# Side-chain changes in a minibinder against a DUF4242 protein

The target was a bacterial DUF4242 domain-containing protein.

Target sequence: MPKYLIEREIPGAGKLTAEELRGISQQSCSVLNRLGPGIQWIQSYVTGDKVYCVYIAPNEALIRQHAEEGGFPANRISEVTAVIDPATAG

Starting minibinder sequence: MRVELFKRGNIIRAEIYREGKVYIATGVERMENGKPALRDVRVRKVGSSYVSEEEERLAKSYIAFAYILYRMYAAAANQ

Backbone model:
Amino acid sequence: MPKYLIEREIPGAGKLTAEELRGISQQSCSVLNRLGPGIQWIQSYVTGDKVYCVYIAPNEALIRQHAEEGGFPANRISEVTAVIDPATAG
Amino acid sequence: MRVELFKRGNIIRAEIYREGKVYIATGVERMENGKPALRDVRVRKVGSSYVSEEEERLAKSYIAFAYILYRMYAAAANQ
């Protein structure tokens, strides 16, 4: 099943409080529950003004549907074709 | 980029400054199933009569996201 990286431009993302992040996470989970088990949120990385989200889903359309229903910016959606780390070097 | 959210009565307005452009997104707060929700969002681009489908989608996402944060803050302030 494909893996996707979603880039979200969110001004001030790095200053979101734990309470705000919890609320945002609850909103995401609510949408995921409605969409069903075919889309899985793996994790997200919150930086200064951007959030990078990793999802497993059958297609990009479902990623966009989650974003639209959840109120999440989705500036760029990219299919992950490989994951590399130091072990890849051999 | 910068997003400013304003609320007056049930009207929610976001001013979105992105890539040298300004978008105004306006929606109406309505009670649905006992919860406030943002509805009837319309987007315009300052200085243009045209907004692309992608620009409209992004602007709608920015007012929706800002509204989610606003609702969390408003709910906490009422506790």

All structures and binding effects described here came from computation, not from measurement.

## The binder's helix and N-terminus

The first mutation, Y73R, replaced a tyrosine on the binder's helix that had no stable contact with the target. The mutant came out ahead in the prediction and became the running best. Arg73 formed a salt bridge with Glu20 on a target helix, and this charge pairing probably explained the gain, although neighbouring contacts also shifted.

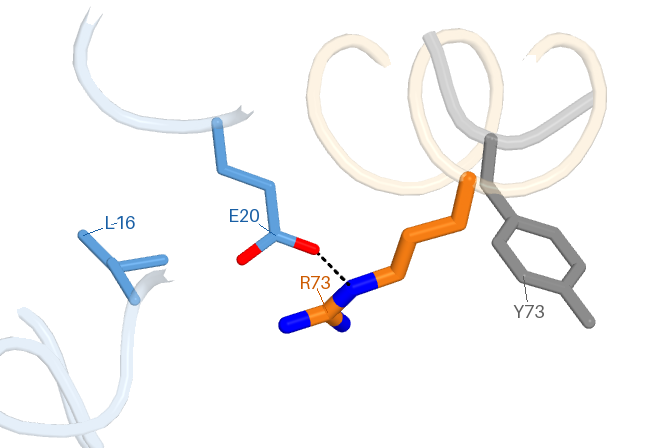
Y73R is shown with the old side chain in gray, the new one in orange, and target residues Leu16 and Glu20 in blue. Each close-up shows one of several predicted models, with close polar atoms joined by dashes; the discussion ignores those that don't recur across predictions.

M1W changed the binder's N-terminal methionine, which lay against the target's Glu9 and Pro11. Predicted affinity decreased sharply. Tryptophan touched the same residues, so the contacts did not explain the loss; a rigid ring may have fitted less well than a flexible chain.

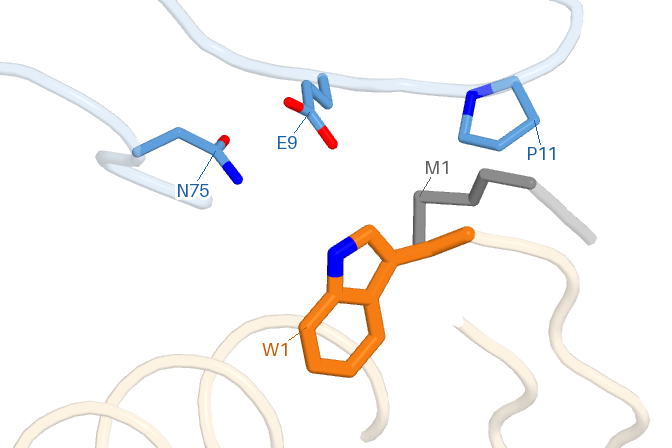
M1W is shown with target residues Glu9, Pro11 and Asn75.

The binder's Tyr62, on the helix, hydrogen-bonded to the target's Glu9 and Asn75 and rested against Pro73. Mutation Y62R brought a large predicted loss. The mutant could not be placed reliably on the target, so its contacts were unknown. Arginine presumably could not reproduce tyrosine's combination of ring packing and hydrogen bonding.

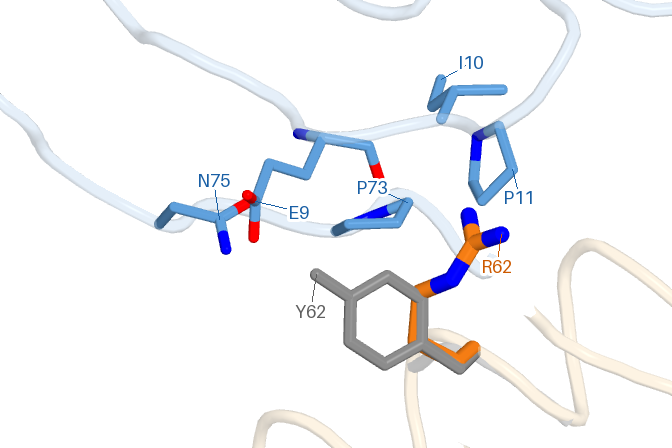
Y62R is overlaid on the earlier design's pose, near target residues Glu9, Pro73 and Asn75.

Farther along the binder's helix, M72F replaced a methionine that contacted the target's Glu20, Gly23 and Ile24. This mutant was predicted to bind more weakly. Phenylalanine kept Gly23 and Ile24 but lost Glu20, suggesting that methionine followed the surface of the target helix more closely.

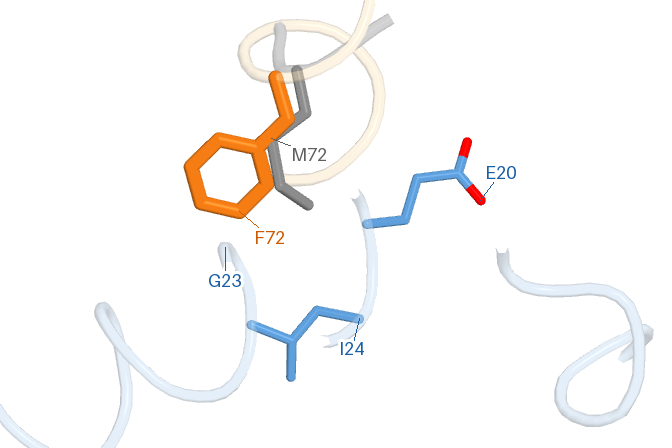
M72F is shown with target residues Glu20, Gly23 and Ile24.

M1Y put tyrosine where the binder's Met1 met the target's Glu9 and Pro11. It came out far behind the running best in the prediction. Tyr1 retained both contacts and even added a hydrogen bond to the backbone of Glu9. The contacts left the loss unexplained, but as with tryptophan, an aromatic ring seemed unsuited to this spot.

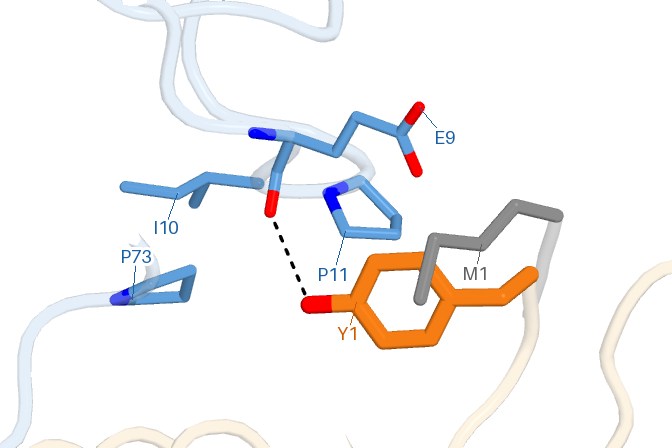
M1Y is shown with target residues Glu9, Ile10, Pro11 and Pro73.

S61Y enlarged a small residue on the binder's helix that touched the target's Pro73. The result was a steep decrease in predicted affinity. Tyr61 additionally reached the target's Ala67, Glu68 and Phe72, but the binder's Leu58 and Ala64 lost their respective contacts with the target's Asn75 and Gly71. The bulky ring may have changed how the helix was seated.

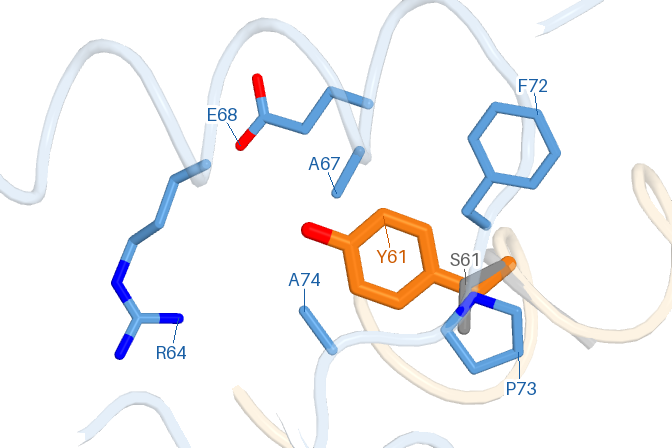
S61Y is shown with target residues including Ala67, Glu68, Phe72 and Pro73.

## Outlying positions and the contacts with target glutamates

V51I lengthened a binder loop residue that made no persistent contact with the target. Predicted affinity was essentially unchanged, and the mutation was not kept. Isoleucine made no lasting contact either, which probably left its extra carbon with nothing to contribute.

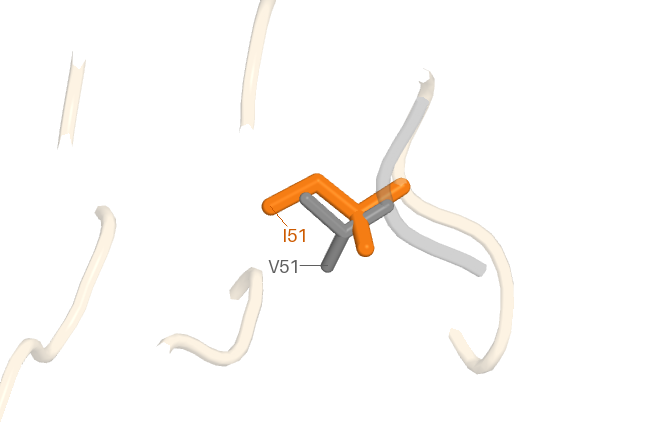
V51I is shown with no target residue close enough to draw.

R73K exchanged the binder's Arg73, which formed the salt bridge with the target's Glu20, for another positive residue. The mutant came out behind in the prediction. Lysine only grazed Glu20, so charge alone was apparently not enough. Arginine's longer reach and broad guanidinium group probably suited the position of the carboxylate better.

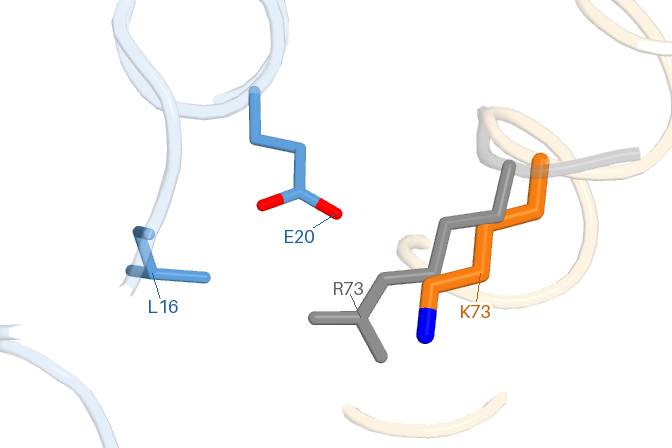
R73K is shown with target residues Leu16 and Glu20.

With M1K, a charged chain replaced the binder methionine that leaned on the target's Glu9 and Pro11. A predicted loss followed, though a smaller one than with the aromatic residues. Lys1 touched Glu9 without forming a salt bridge and no longer contacted Pro11. The position seemed to prefer a side chain that was both flexible and nonpolar.

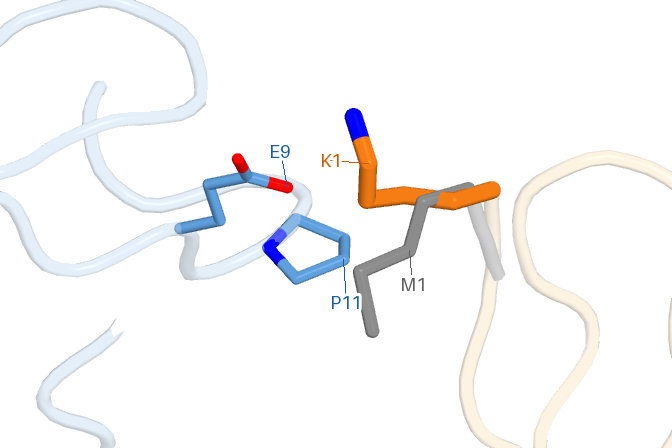
M1K is shown with target residues Glu9 and Pro11.

R73L substituted leucine for the binder arginine paired with the target's Glu20. This mutant was predicted to bind much more weakly. Leu73 hardly reached Glu20 and could form no salt bridge. Its larger loss relative to lysine suggested that both charge and reach mattered here.

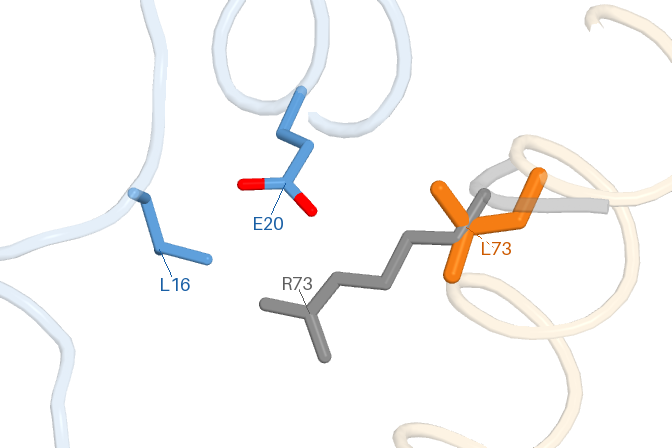
R73L is shown with target residues Leu16 and Glu20.

On the binder's first strand, E4N neutralized a glutamate that had no regular partner on the target. The mutant came out about level in the prediction, and the running best stayed as it was. Asn4 also remained out of contact, the likely reason that the change mattered so little.

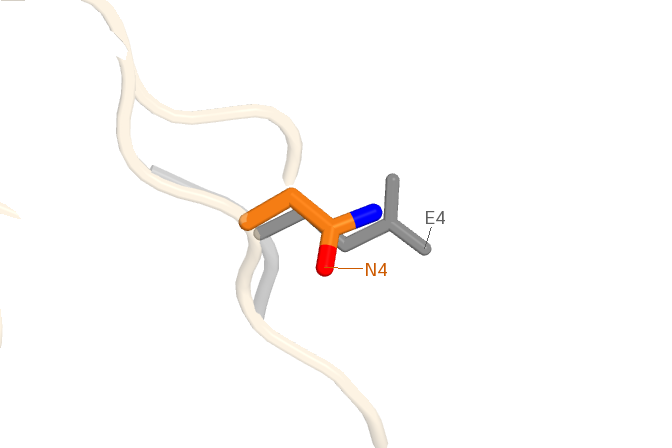
E4N is shown with no target residue near enough to appear.

## Helix positions near the target's Gln27, Pro11 and Asn75

I68W placed tryptophan where the binder's Ile68 sat against Gln27 on the target helix. Predicted affinity decreased. Trp68 contacted the target's Gly23 and Ile24 instead of Gln27, while the binder's Met72 lost the target's Ile24 and its Ala64 lost the target's Gly71. The ring may have competed for surface that a neighbour already covered.

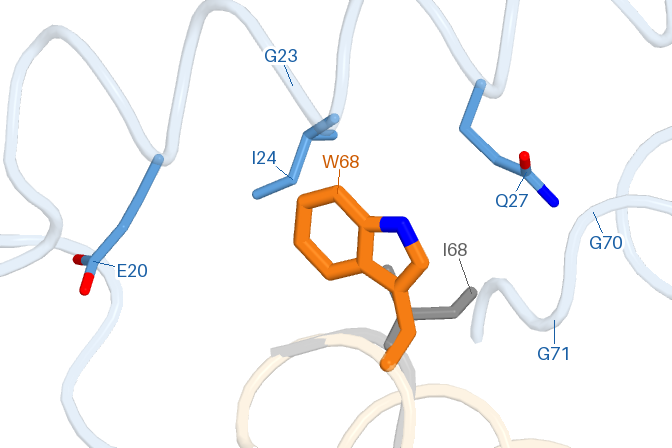
I68W is shown with target residues including Gly23, Ile24, Gln27 and Gly71.

A66Y introduced a ring at the binder's Ala66, which had no consistent contact with the target. It gave a predicted gain, and the mutant, carrying Y73R and A66Y, became the running best. Tyr66 hydrogen-bonded to the backbone of the target's Pro11, and the binder's Tyr62 regained a bond to the backbone of the target's Glu9. These additions apparently outweighed lost contacts with the target's Gly71 and Asn75, including a backbone hydrogen bond between the binder's Phe65 and that glycine.

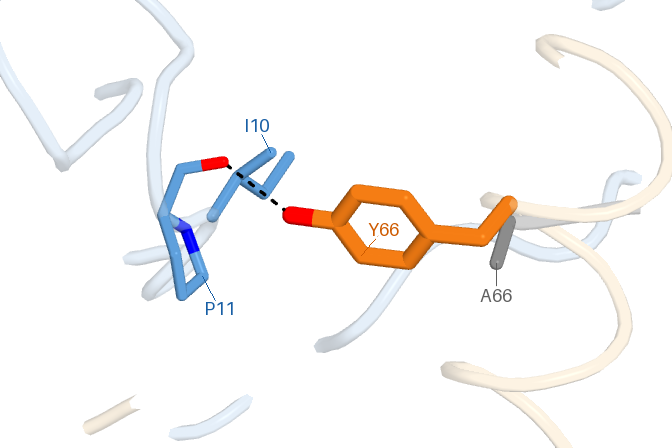
A66Y is shown with target residues Ile10 and Pro11.

E54R reversed the charge of a residue early in the binder's helix that did not steadily touch the target. Predicted affinity hardly moved, and the mutation was not carried forward. Arg54 did form a hydrogen bond to the backbone of the target's Asn75, but the cost of ordering a long side chain and displacing water may have cancelled the benefit.

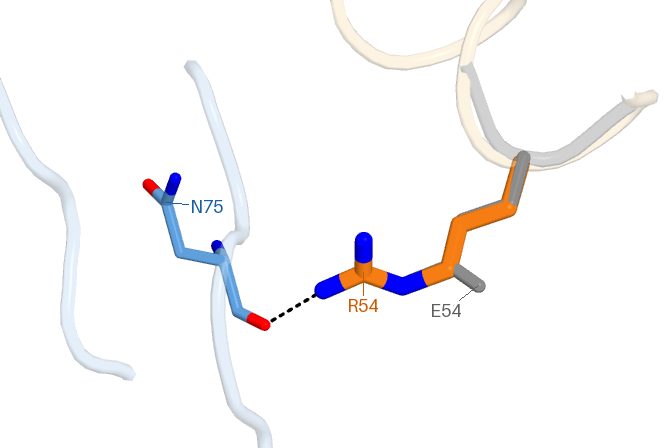
E54R is shown with target residue Asn75.

Y66H swapped the binder tyrosine bonded to the backbone of the target's Pro11 for a smaller polar ring. The mutant fell far behind in the prediction. Its placement on the target was too uncertain for contacts to be read. Histidine may have been too short to make the same bond, although that alone would not explain why the complex had been modelled more reliably with alanine there.

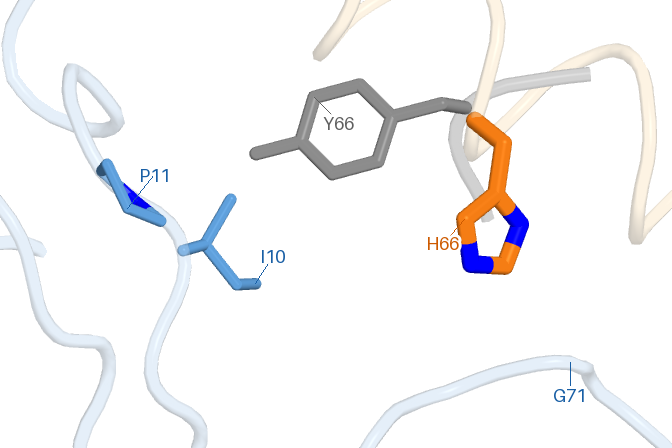
Y66H is overlaid on the earlier design's pose, near target residues Ile10, Pro11 and Gly71.

I68R put a long, charged side chain in place of the binder isoleucine that touched the target's Gln27. The mutant was predicted to bind more tightly and became the running best. Arg68 stayed against Gln27 and added a hydrogen bond to it. Unlike isoleucine or tryptophan, it offered that glutamine both packing and a polar partner, which probably accounted for the gain.

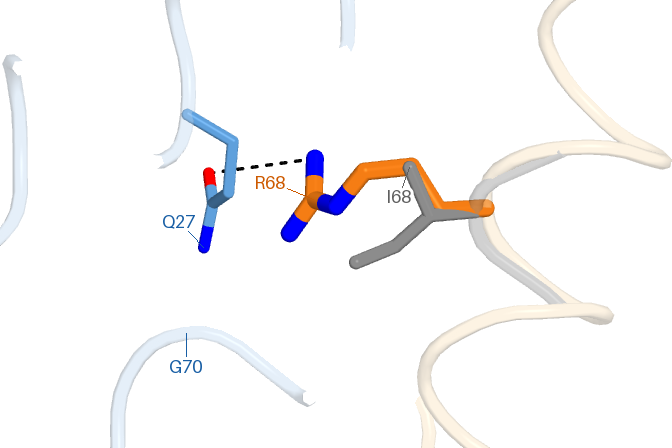
I68R is shown with target residues Gln27 and Gly70.

## The interface as a whole

The best design overall combined Y73R, A66Y and I68R. It came out far ahead of the starting design in the prediction, with a confidently modelled interface.

Final sequence: MRVELFKRGNIIRAEIYREGKVYIATGVERMENGKPALRDVRVRKVGSSYVSEEEERLAKSYIAFYYRLYRMRAAAANQ

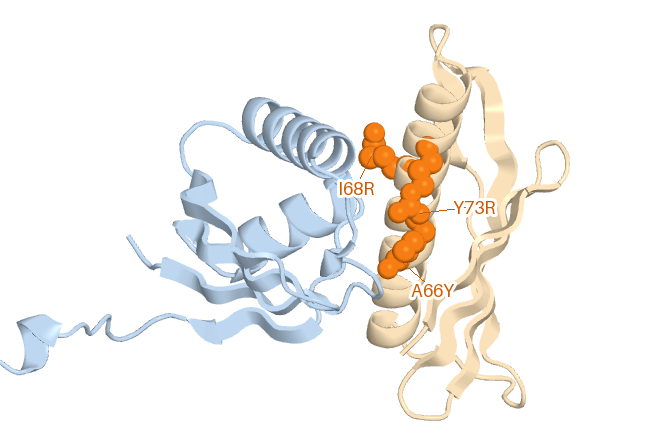
The whole final complex is shown with the target in pale blue, the binder in pale orange, and the side chains that differ from the start as orange spheres.

The predictions favored a binder helix with a nonpolar core of contacts. The binder's Phe65 lay against the target's Ile10, Ile24, Phe72 and Pro73, and its Leu69 against the target's Leu16 and Glu20. Neither was varied, nor was the binder's Arg18, which formed a salt bridge with the target's Glu9, so their importance was inferred from the structures alone.

Around that core, the predictions favored polar side chains long enough to reach specific partners. Tyrosine suited binder position 62, facing the target's Glu9 and Asn75, and position 66, facing the backbone of the target's Pro11. Arginine suited binder positions 68 and 73, opposite the target's Gln27 and Glu20. Flexible methionine was preferred at binder positions 1 and 72, and small serine at 61.

The predictions disfavored the aromatic rings tried at binder positions 1, 61, 68 and 72, along with lysine at 1, arginine at 62, histidine at 66, and lysine or leucine at 73. Changes at 4, 51 and 54 made little difference, and an added contact or hydrogen bond did not by itself ensure a predicted gain.